Researcher: The target is an XRE family transcriptional regulator from Actinomycetota, possibly a single domain of it.

Target sequence: MPVLTPSAAHRLEIDAASMSIREIATYLQDTVGQRVSAAIAGLADAKQMRRSTREDGPQPHATTDRRLREGYKVVRMLVDAYDDETAKAWLFGTNTRLDDQAPIEVLGAATETADFTMVIQAARQVATFQA

Starting binder sequence: MKEKFKKKLRKFGKFQLVFIKALIKKNKDVSPEDFVEKLREFGKKDLSKIYEDIAELIAELADEDADDEEVLEVFLEILDELIDEQ

The two are predicted to dock like this:
Amino acid sequence: MPVLTPSAAHRLEIDAASMSIREIATYLQDTVGQRVSAAIAGLADAKQMRRSTREDGPQPHATTDRRLREGYKVVRMLVDAYDDETAKAWLFGTNTRLDDQAPIEVLGAATETADFTMVIQAARQVATFQA
Amino acid sequence: MKEKFKKKLRKFGKFQLVFIKALIKKNKDVSPEDFVEKLREFGKKDLSKIYEDIAELIAELADEDADDEEVLEVFLEILDELIDEQ
């Protein structure tokens, strides 16, 4: 059973930074589905998710890229601690630590490092519940 | 007995209840008393009322149920019934 250790947390940061956005998007779509992945990215629907990643060479806008990479860290952390169904439940549940917003709402609207840090720390807390 | 606890739990959303269910399942080898204390401490750290509320409901169920080893199983049954109603 995986436990979020300091070295596992560091590996997660490295992976989120070094993986291609196509790899990130594929993981998210395969794990939580296209609609949830689009919501994490702050996109209106799944078609916009595909359009954002289809262009030859061009990367998505920086904010969309950041939301996907931060969302990857959240989803992977929770799936590793629990499973994909539990990670989805957490993403949609209102969370007092996030001012009674659902984590997916915060991710999809995030623009600043502080926004992302709040969600990452909330996810880290529940991922380490066992410890 | 179950309806009392379901009534108190209705203030939480379906997704929150699904997550609490997963937490309990991951801790099924822990005594109800130890799990309650774990939830209380986590609620203080996470600054979230749901974990403290759930801890107190499990403690209340433990006081009313003479069979300690089934307290968490009964609580899971209550959660399942409530989740299925939503």

Modeller: All structures here are computed, and each change in binding reflects how a structure prediction model rates that variant's interface, not a measurement.

Researcher: The first candidate has L23I and D46T. Leu23, in binder helix 2, rests against target Tyr82 and Phe129, while Asp46, in helix 3, grazes target Arg97 and Gln125. What happens?

Modeller: It shows a large predicted gain and becomes the current lead. Ile23 keeps both aromatic partners, Thr46 settles against Gln125, and binder Asn27 and Val30 now reach target Ala131, with Asn27 hydrogen-bonding to its backbone. The branched side chains may seat the helices more snugly, though neither swap can be credited alone.

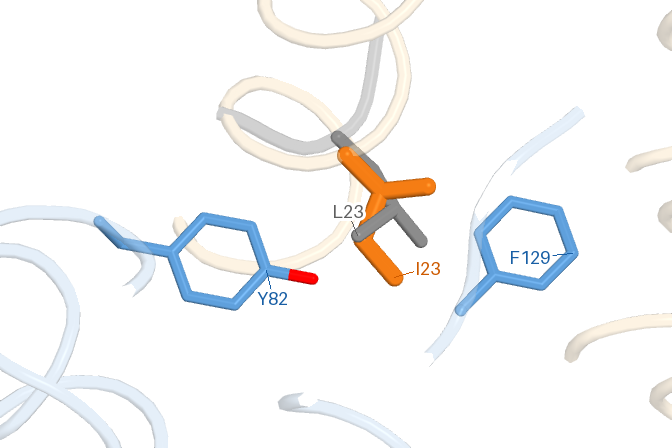
L23I beside target Tyr82 and Phe129, with the old side chain gray, the new one orange and target residues blue. Each close-up shows one of several predicted models, with close polar atoms joined by dashes; some don't hold up in repeat predictions, and the text doesn't count them.

Researcher: What about F15Y with F42L? Phe15, in helix 2, lies against target Ala89 and Phe92, and Phe42, in helix 3, spans target Gln125, Val126 and Phe129.

Modeller: The pair is predicted to weaken binding. Tyr15 keeps the same neighbours, but Leu42 holds only Phe129, and binder Leu39 loses that ring. Leucine may be too small to cover the patch.

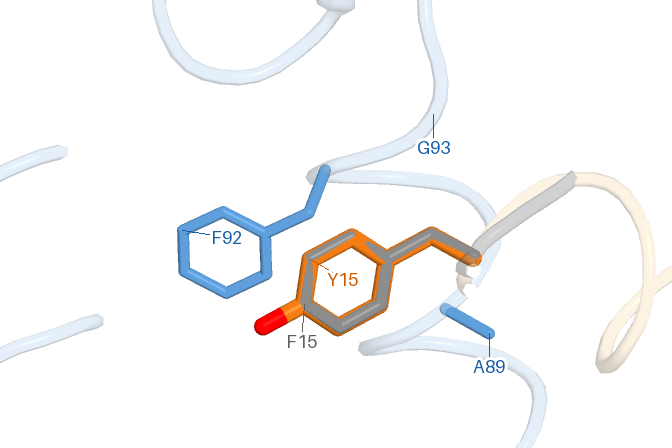
F15Y with target Ala89, Phe92 and Gly93.

Researcher: And S48E with I50M? Ser48, in a binder loop, brushes target Arg97. Ile50, in helix 4, has no lasting contact with the target.

Modeller: That ranks far lower. Glu48 hydrogen-bonds to target Asn95 and leans on Arg97, while Met50 stays off the interface. Binder Phe19 loses target Tyr82, and binder Phe35 loses target Ala131. Methionine might disturb the binder's own packing, but that is a guess.

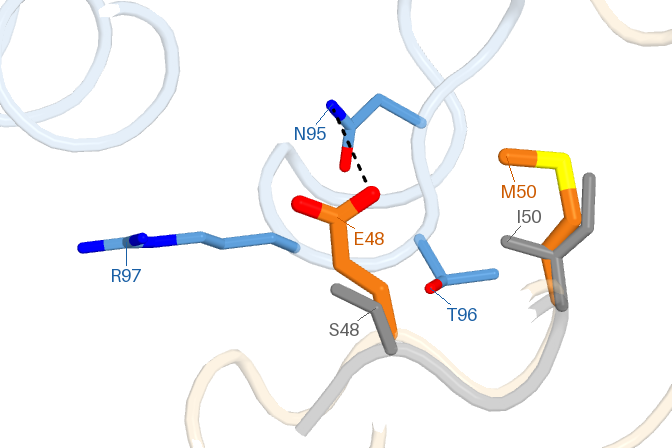
S48E and I50M, with target Asn95, Thr96 and Arg97.

Researcher: Next is Q16N with D53I. Gln16, in helix 2, touches target Gly93 and hydrogen-bonds to Thr94, including its backbone. Asp53, in helix 4, makes no steady contact.

Modeller: The predicted loss is large. Asn16 keeps Gly93 but drops the Thr94 bonds here, and Ile53 finds no partner. Replacing a charge with a hydrophobic side chain could affect helix 4, so the shorter amide need not be the cause.

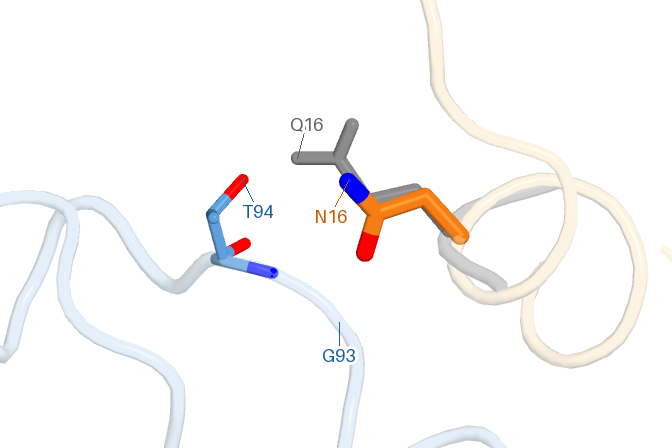
Q16N next to target Gly93 and Thr94.

Researcher: How do F19K and K26Y fare, both in helix 2? Phe19 sits among target Tyr82, Thr86, Trp90 and Val126. Lys26 touches target Met1 and Tyr82 and bonds to the Ala81 backbone.

Modeller: They are predicted to bind far worse, with no reliable placement of the binder. Lysine would bring a charge into a largely hydrophobic pocket, and tyrosine may not reproduce the backbone bond.

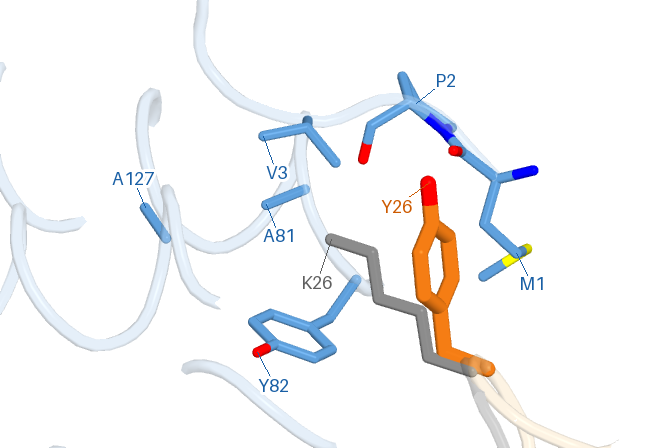
K26Y, with the variant laid onto the earlier design's pose, near target Met1, Ala81 and Tyr82.

Researcher: Consider A22Y with K38Y. Ala22, in helix 2, faces target Thr86, and Lys38, in helix 3, lies along target Phe129 and Ala131.

Modeller: This candidate ranks much lower, and the binder docks differently. Tyr22 skims target Lys88, and Tyr38 hydrogen-bonds to target Glu85. The added rings probably do not fit the original arrangement.

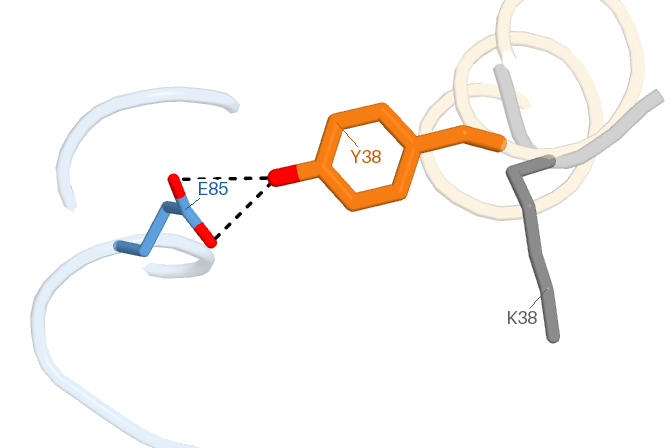
K38Y near target Glu85, with the old binder laid onto the new pose.

Researcher: What of A22G with L47G? Ala22 rests on target Thr86, and loop residue Leu47 only brushes target Thr96.

Modeller: Predicted binding is about unchanged, and the current lead stays. Gly22 grazes target Tyr82 and Thr86, and Gly47 still brushes Thr96. Binder Phe19 loses Tyr82, while binder Asn27 and Lys38 gain hydrogen bonds to the target's tail. Such shifts may offset one another.

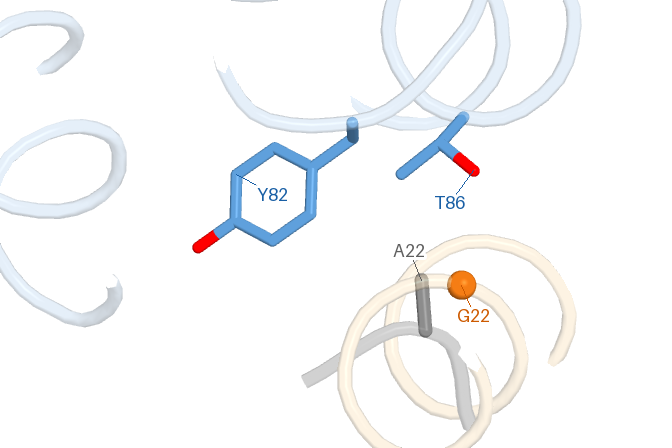
A22G opposite target Tyr82 and Thr86.

Researcher: Then K38G with F42L, both in helix 3? Lys38 contacts target Phe129 and Ala131, and Phe42 covers target Gln125, Val126 and Phe129.

Modeller: The result is a predicted loss. Gly38 hardly reaches Phe129, and Leu42 keeps Gln125 and Phe129 but misses Val126. Both candidates with Leu42 have lost that valine, which suggests the ring's reach matters.

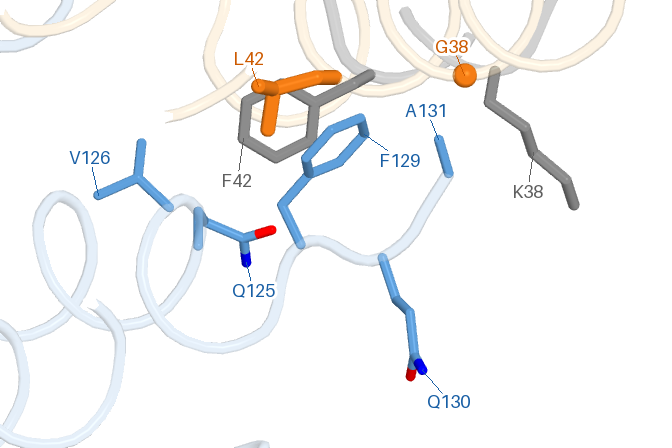
F42L and K38G, with target Gln125, Val126, Phe129, Gln130 and Ala131.

Researcher: How about F19L with N27L? Phe19 fills the pocket at target Tyr82, Thr86, Trp90 and Val126. Asn27, also in helix 2, touches target Ala131 and bonds to its backbone.

Modeller: They are predicted to weaken binding greatly. Leu19 loses Tyr82 and only grazes the rest of the pocket. Leu27 lies against target Phe129, Gln130 and Ala131, but its side chain cannot hydrogen-bond. Hydrophobicity alone seems insufficient at these sites.

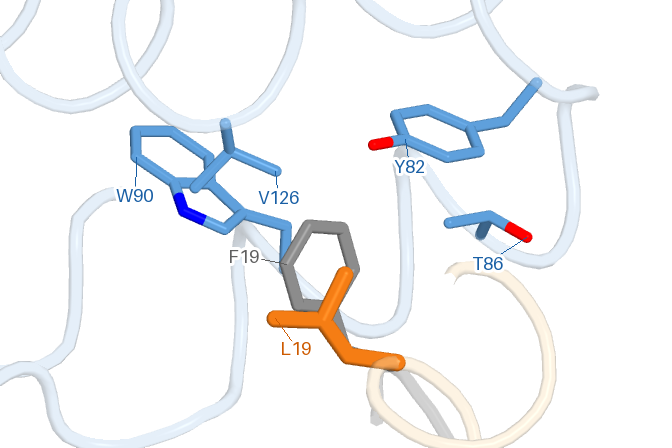
F19L among target Tyr82, Thr86, Trp90 and Val126.

Researcher: Take A22H with L47A. Ala22 meets target Thr86, and Leu47 has only a glancing contact with target Thr96.

Modeller: That gives a large predicted loss. Ala47 still skims Thr96, and His22 adds a hydrogen bond to Thr86. However, binder Phe19 and Ile23 both lose target Tyr82, and binder Phe15 loses target Ala89. Histidine may prop helix 2 away, trading hydrophobic packing for polar contacts.

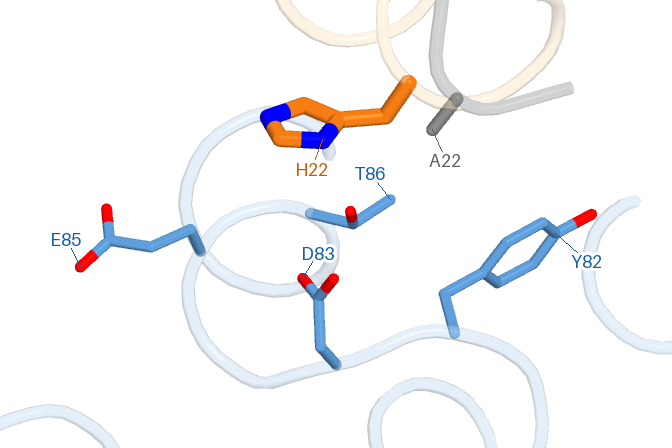
A22H with target Tyr82, Asp83, Glu85 and Thr86.

Researcher: And A22F with F35P? Ala22 sits against target Thr86, and Phe35, in helix 3, against target Phe129 and Ala131.

Modeller: It ranks about level, and the current lead stays. The binder takes a different pose, with Phe22 just reaching target Glu85 and Pro35 making no lasting contact. These sparse contacts don't explain the level ranking, and they don't show that a ring fits at 22 in the original pose.

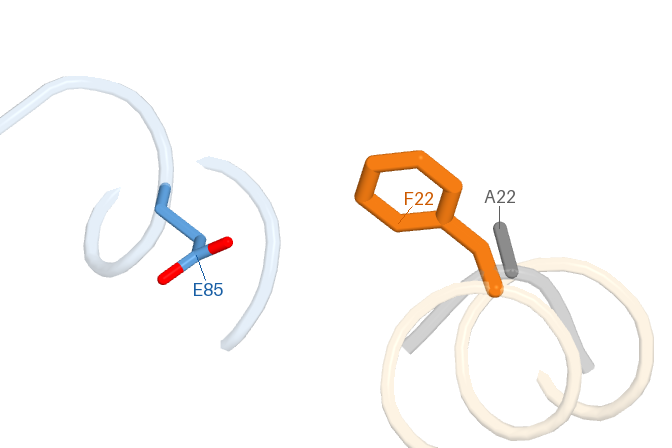
A22F near target Glu85, with the old binder laid onto the new pose.

Researcher: What do V30L and L39N do? Val30, in the loop after helix 2, touches target Ala131, and Leu39, in helix 3, touches target Phe129.

Modeller: The candidate is predicted to bind much worse, and its position on the target is uncertain. Asparagine puts a polar group beside Phe129, while leucine may crowd the loop. Either could unsettle the hold on the target's tail.

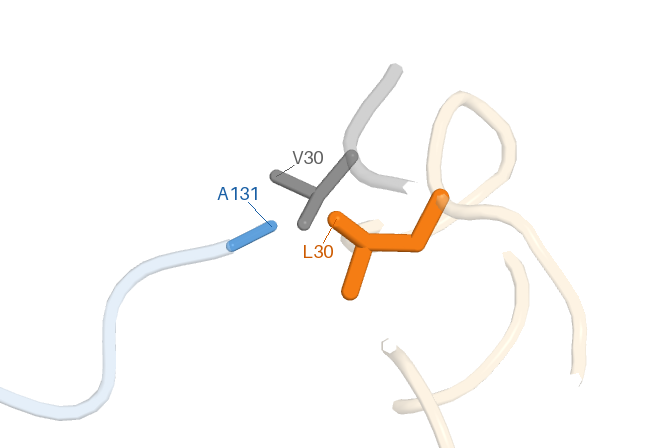
V30L beside target Ala131.

Researcher: Next comes F19S with Y51V. Phe19 contacts target Tyr82, Thr86, Trp90 and Val126, while Tyr51, in helix 4, grazes Val126.

Modeller: It ranks far lower, without a dependable pose. Serine would leave the pocket mostly empty. Every replacement of Phe19 has come with a large predicted loss, which points to an aromatic anchor, although each had a companion swap.

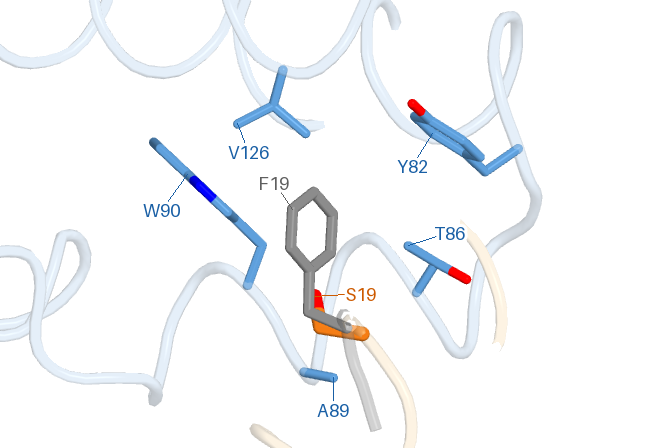
F19S with target Tyr82, Thr86, Ala89, Trp90 and Val126.

Researcher: What about V30I with F42L? Val30 rests on target Ala131, and Phe42 on target Gln125, Val126 and Phe129.

Modeller: Together they are predicted to weaken binding sharply. Ile30 scarcely reaches Ala131, binder Phe35 loses it, and Leu42 retains only Phe129. A larger residue at 30 may displace the tail, compounding the thinner packing at 42.

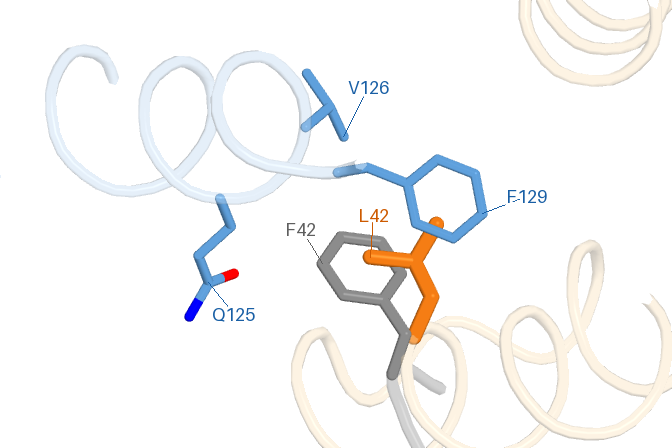
F42L facing target Gln125, Val126 and Phe129.

Researcher: And V18Q with V30L? Val18, in helix 2, meets target Ala89, and Val30 meets target Ala131.

Modeller: The predicted loss is large. Gln18 only skims Ala89, Leu30 has no steady partner, and binder Asn27 leaves Ala131 for target Gln130. Compact valines seem better matched to these small, nonpolar alanines.

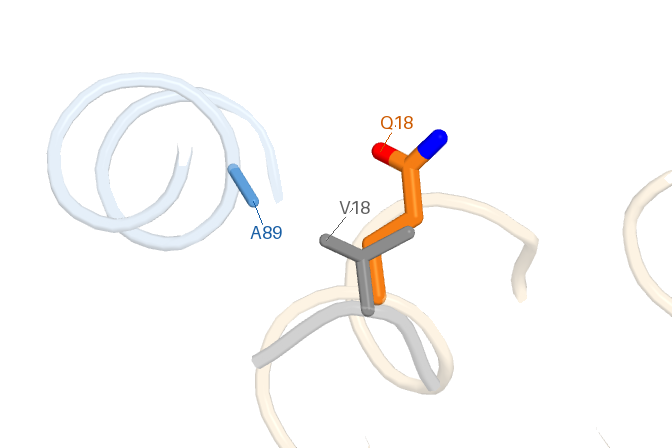
V18Q beside target Ala89.

Researcher: How does L47G do with S48E? These binder loop residues lightly touch target Thr96 and Arg97, respectively.

Modeller: The pair is predicted to strengthen binding and becomes the current lead. Gly47 still brushes Thr96, while Glu48 hydrogen-bonds to target Asn95 and lies against Arg97. An acid suits this polar, positively charged spot, and glycine may help the loop present it. Glu48 made the same contacts alongside I50M, so that earlier loss plausibly came from methionine or from lacking Gly47.

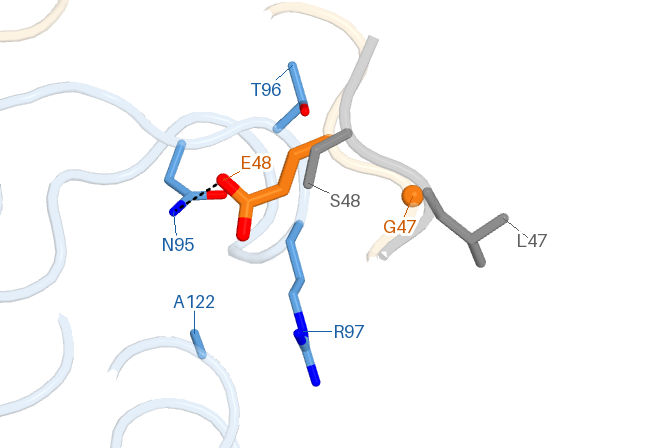
S48E and L47G, with target Asn95, Thr96, Arg97 and Ala122.

Researcher: On that background, what about Q16N with K38G? Gln16 touches target Gly93 and bonds to the Thr94 backbone. Lys38 lies along target Phe129 and Ala131.

Modeller: This ranks higher and takes over as the current lead. Asn16 keeps both interactions, Gly38 hardly touches Phe129, and binder Phe35 loses that ring. Binder Glu48 gains a salt bridge with target Arg97, perhaps through a small shift in seating. Both swaps appeared in earlier predicted losses, so their effects seem to depend on what accompanies them.

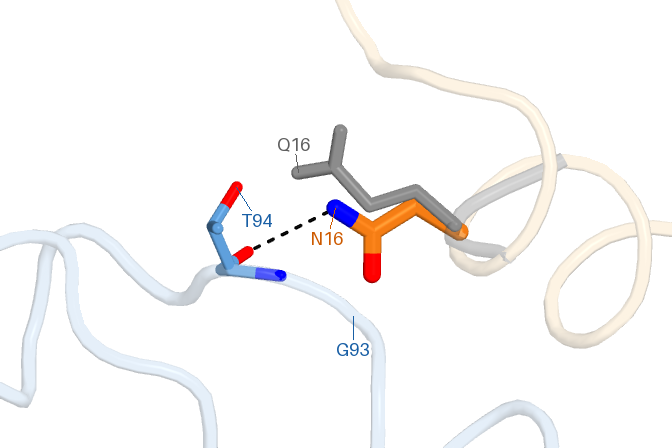
Q16N alongside target Gly93 and Thr94.

Researcher: And F15Y with N27V? Phe15 contacts target Ala89 and Phe92, while Asn27 touches target Ala131 and bonds to its backbone.

Modeller: It is predicted to bind worse. Tyr15 keeps its partners, but Val27 touches Ala131 without the hydrogen bond, and the salt bridge from binder Glu48 to target Arg97 disappears. Those lost polar links are a likely cause, though tyrosine's hydroxyl may contribute.

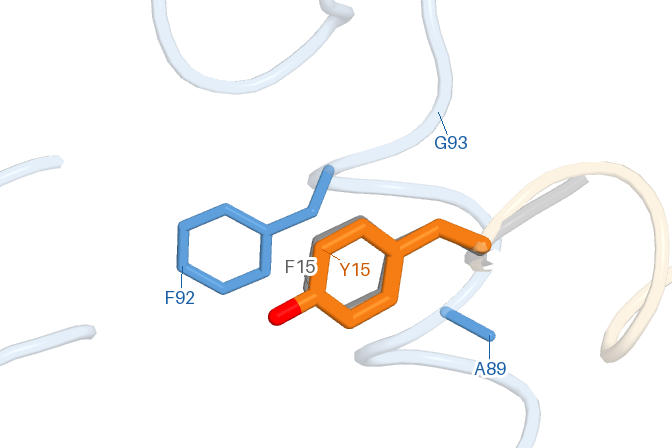
F15Y near target Ala89, Phe92 and Gly93.

Researcher: Which design is best overall?

Modeller: The current lead, carrying Q16N, L23I, K38G, D46T, L47G and S48E. It is predicted to bind far better than the start, with a confidently modelled interface.

Final binder sequence: MKEKFKKKLRKFGKFNLVFIKAIIKKNKDVSPEDFVEGLREFGKKTGEKIYEDIAELIAELADEDADDEEVLEVFLEILDELIDEQ

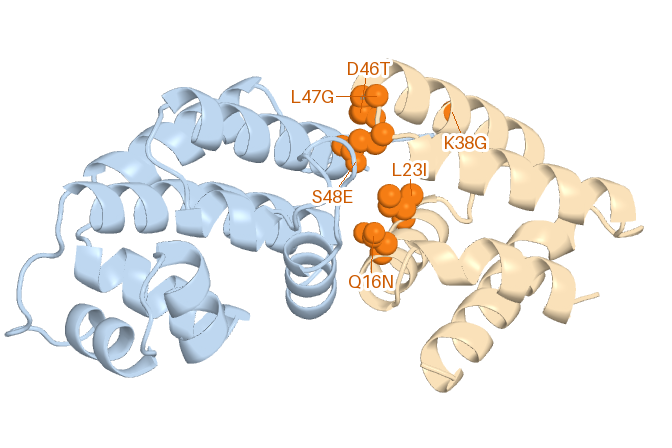
The whole final complex, with the target pale blue, the binder pale orange and side chains that differ from the start as orange spheres.

Researcher: What does this target want from a binder?

Modeller: The predictions favor a hydrophobic centre with polar edges, though paired swaps leave individual roles inferred. Binder Phe19 fills the pocket at target Tyr82, Thr86, Trp90 and Val126, and binder Phe42 spans target Gln125, Val126 and Phe129. Around them, binder Phe15, Val18, Ile23 and Leu39 supply nonpolar packing, with Thr46 against target Gln125.

At the edges, they favor binder Asn16, Lys26 and Asn27 bonding to the target's backbone, a compact Val30 against target Ala131, and Glu48, preceded by glycine, pairing with target Arg97. A small residue at binder position 22 preserves the pose, and position 38 can do without a side chain.

They disfavor shrinking Phe19 or Phe42, putting polar groups in the hydrophobic centre, enlarging Val30, making Asn27 nonpolar, or placing tyrosine or histidine at 22. A new hydrogen bond is unlikely to pay off if it costs the central packing.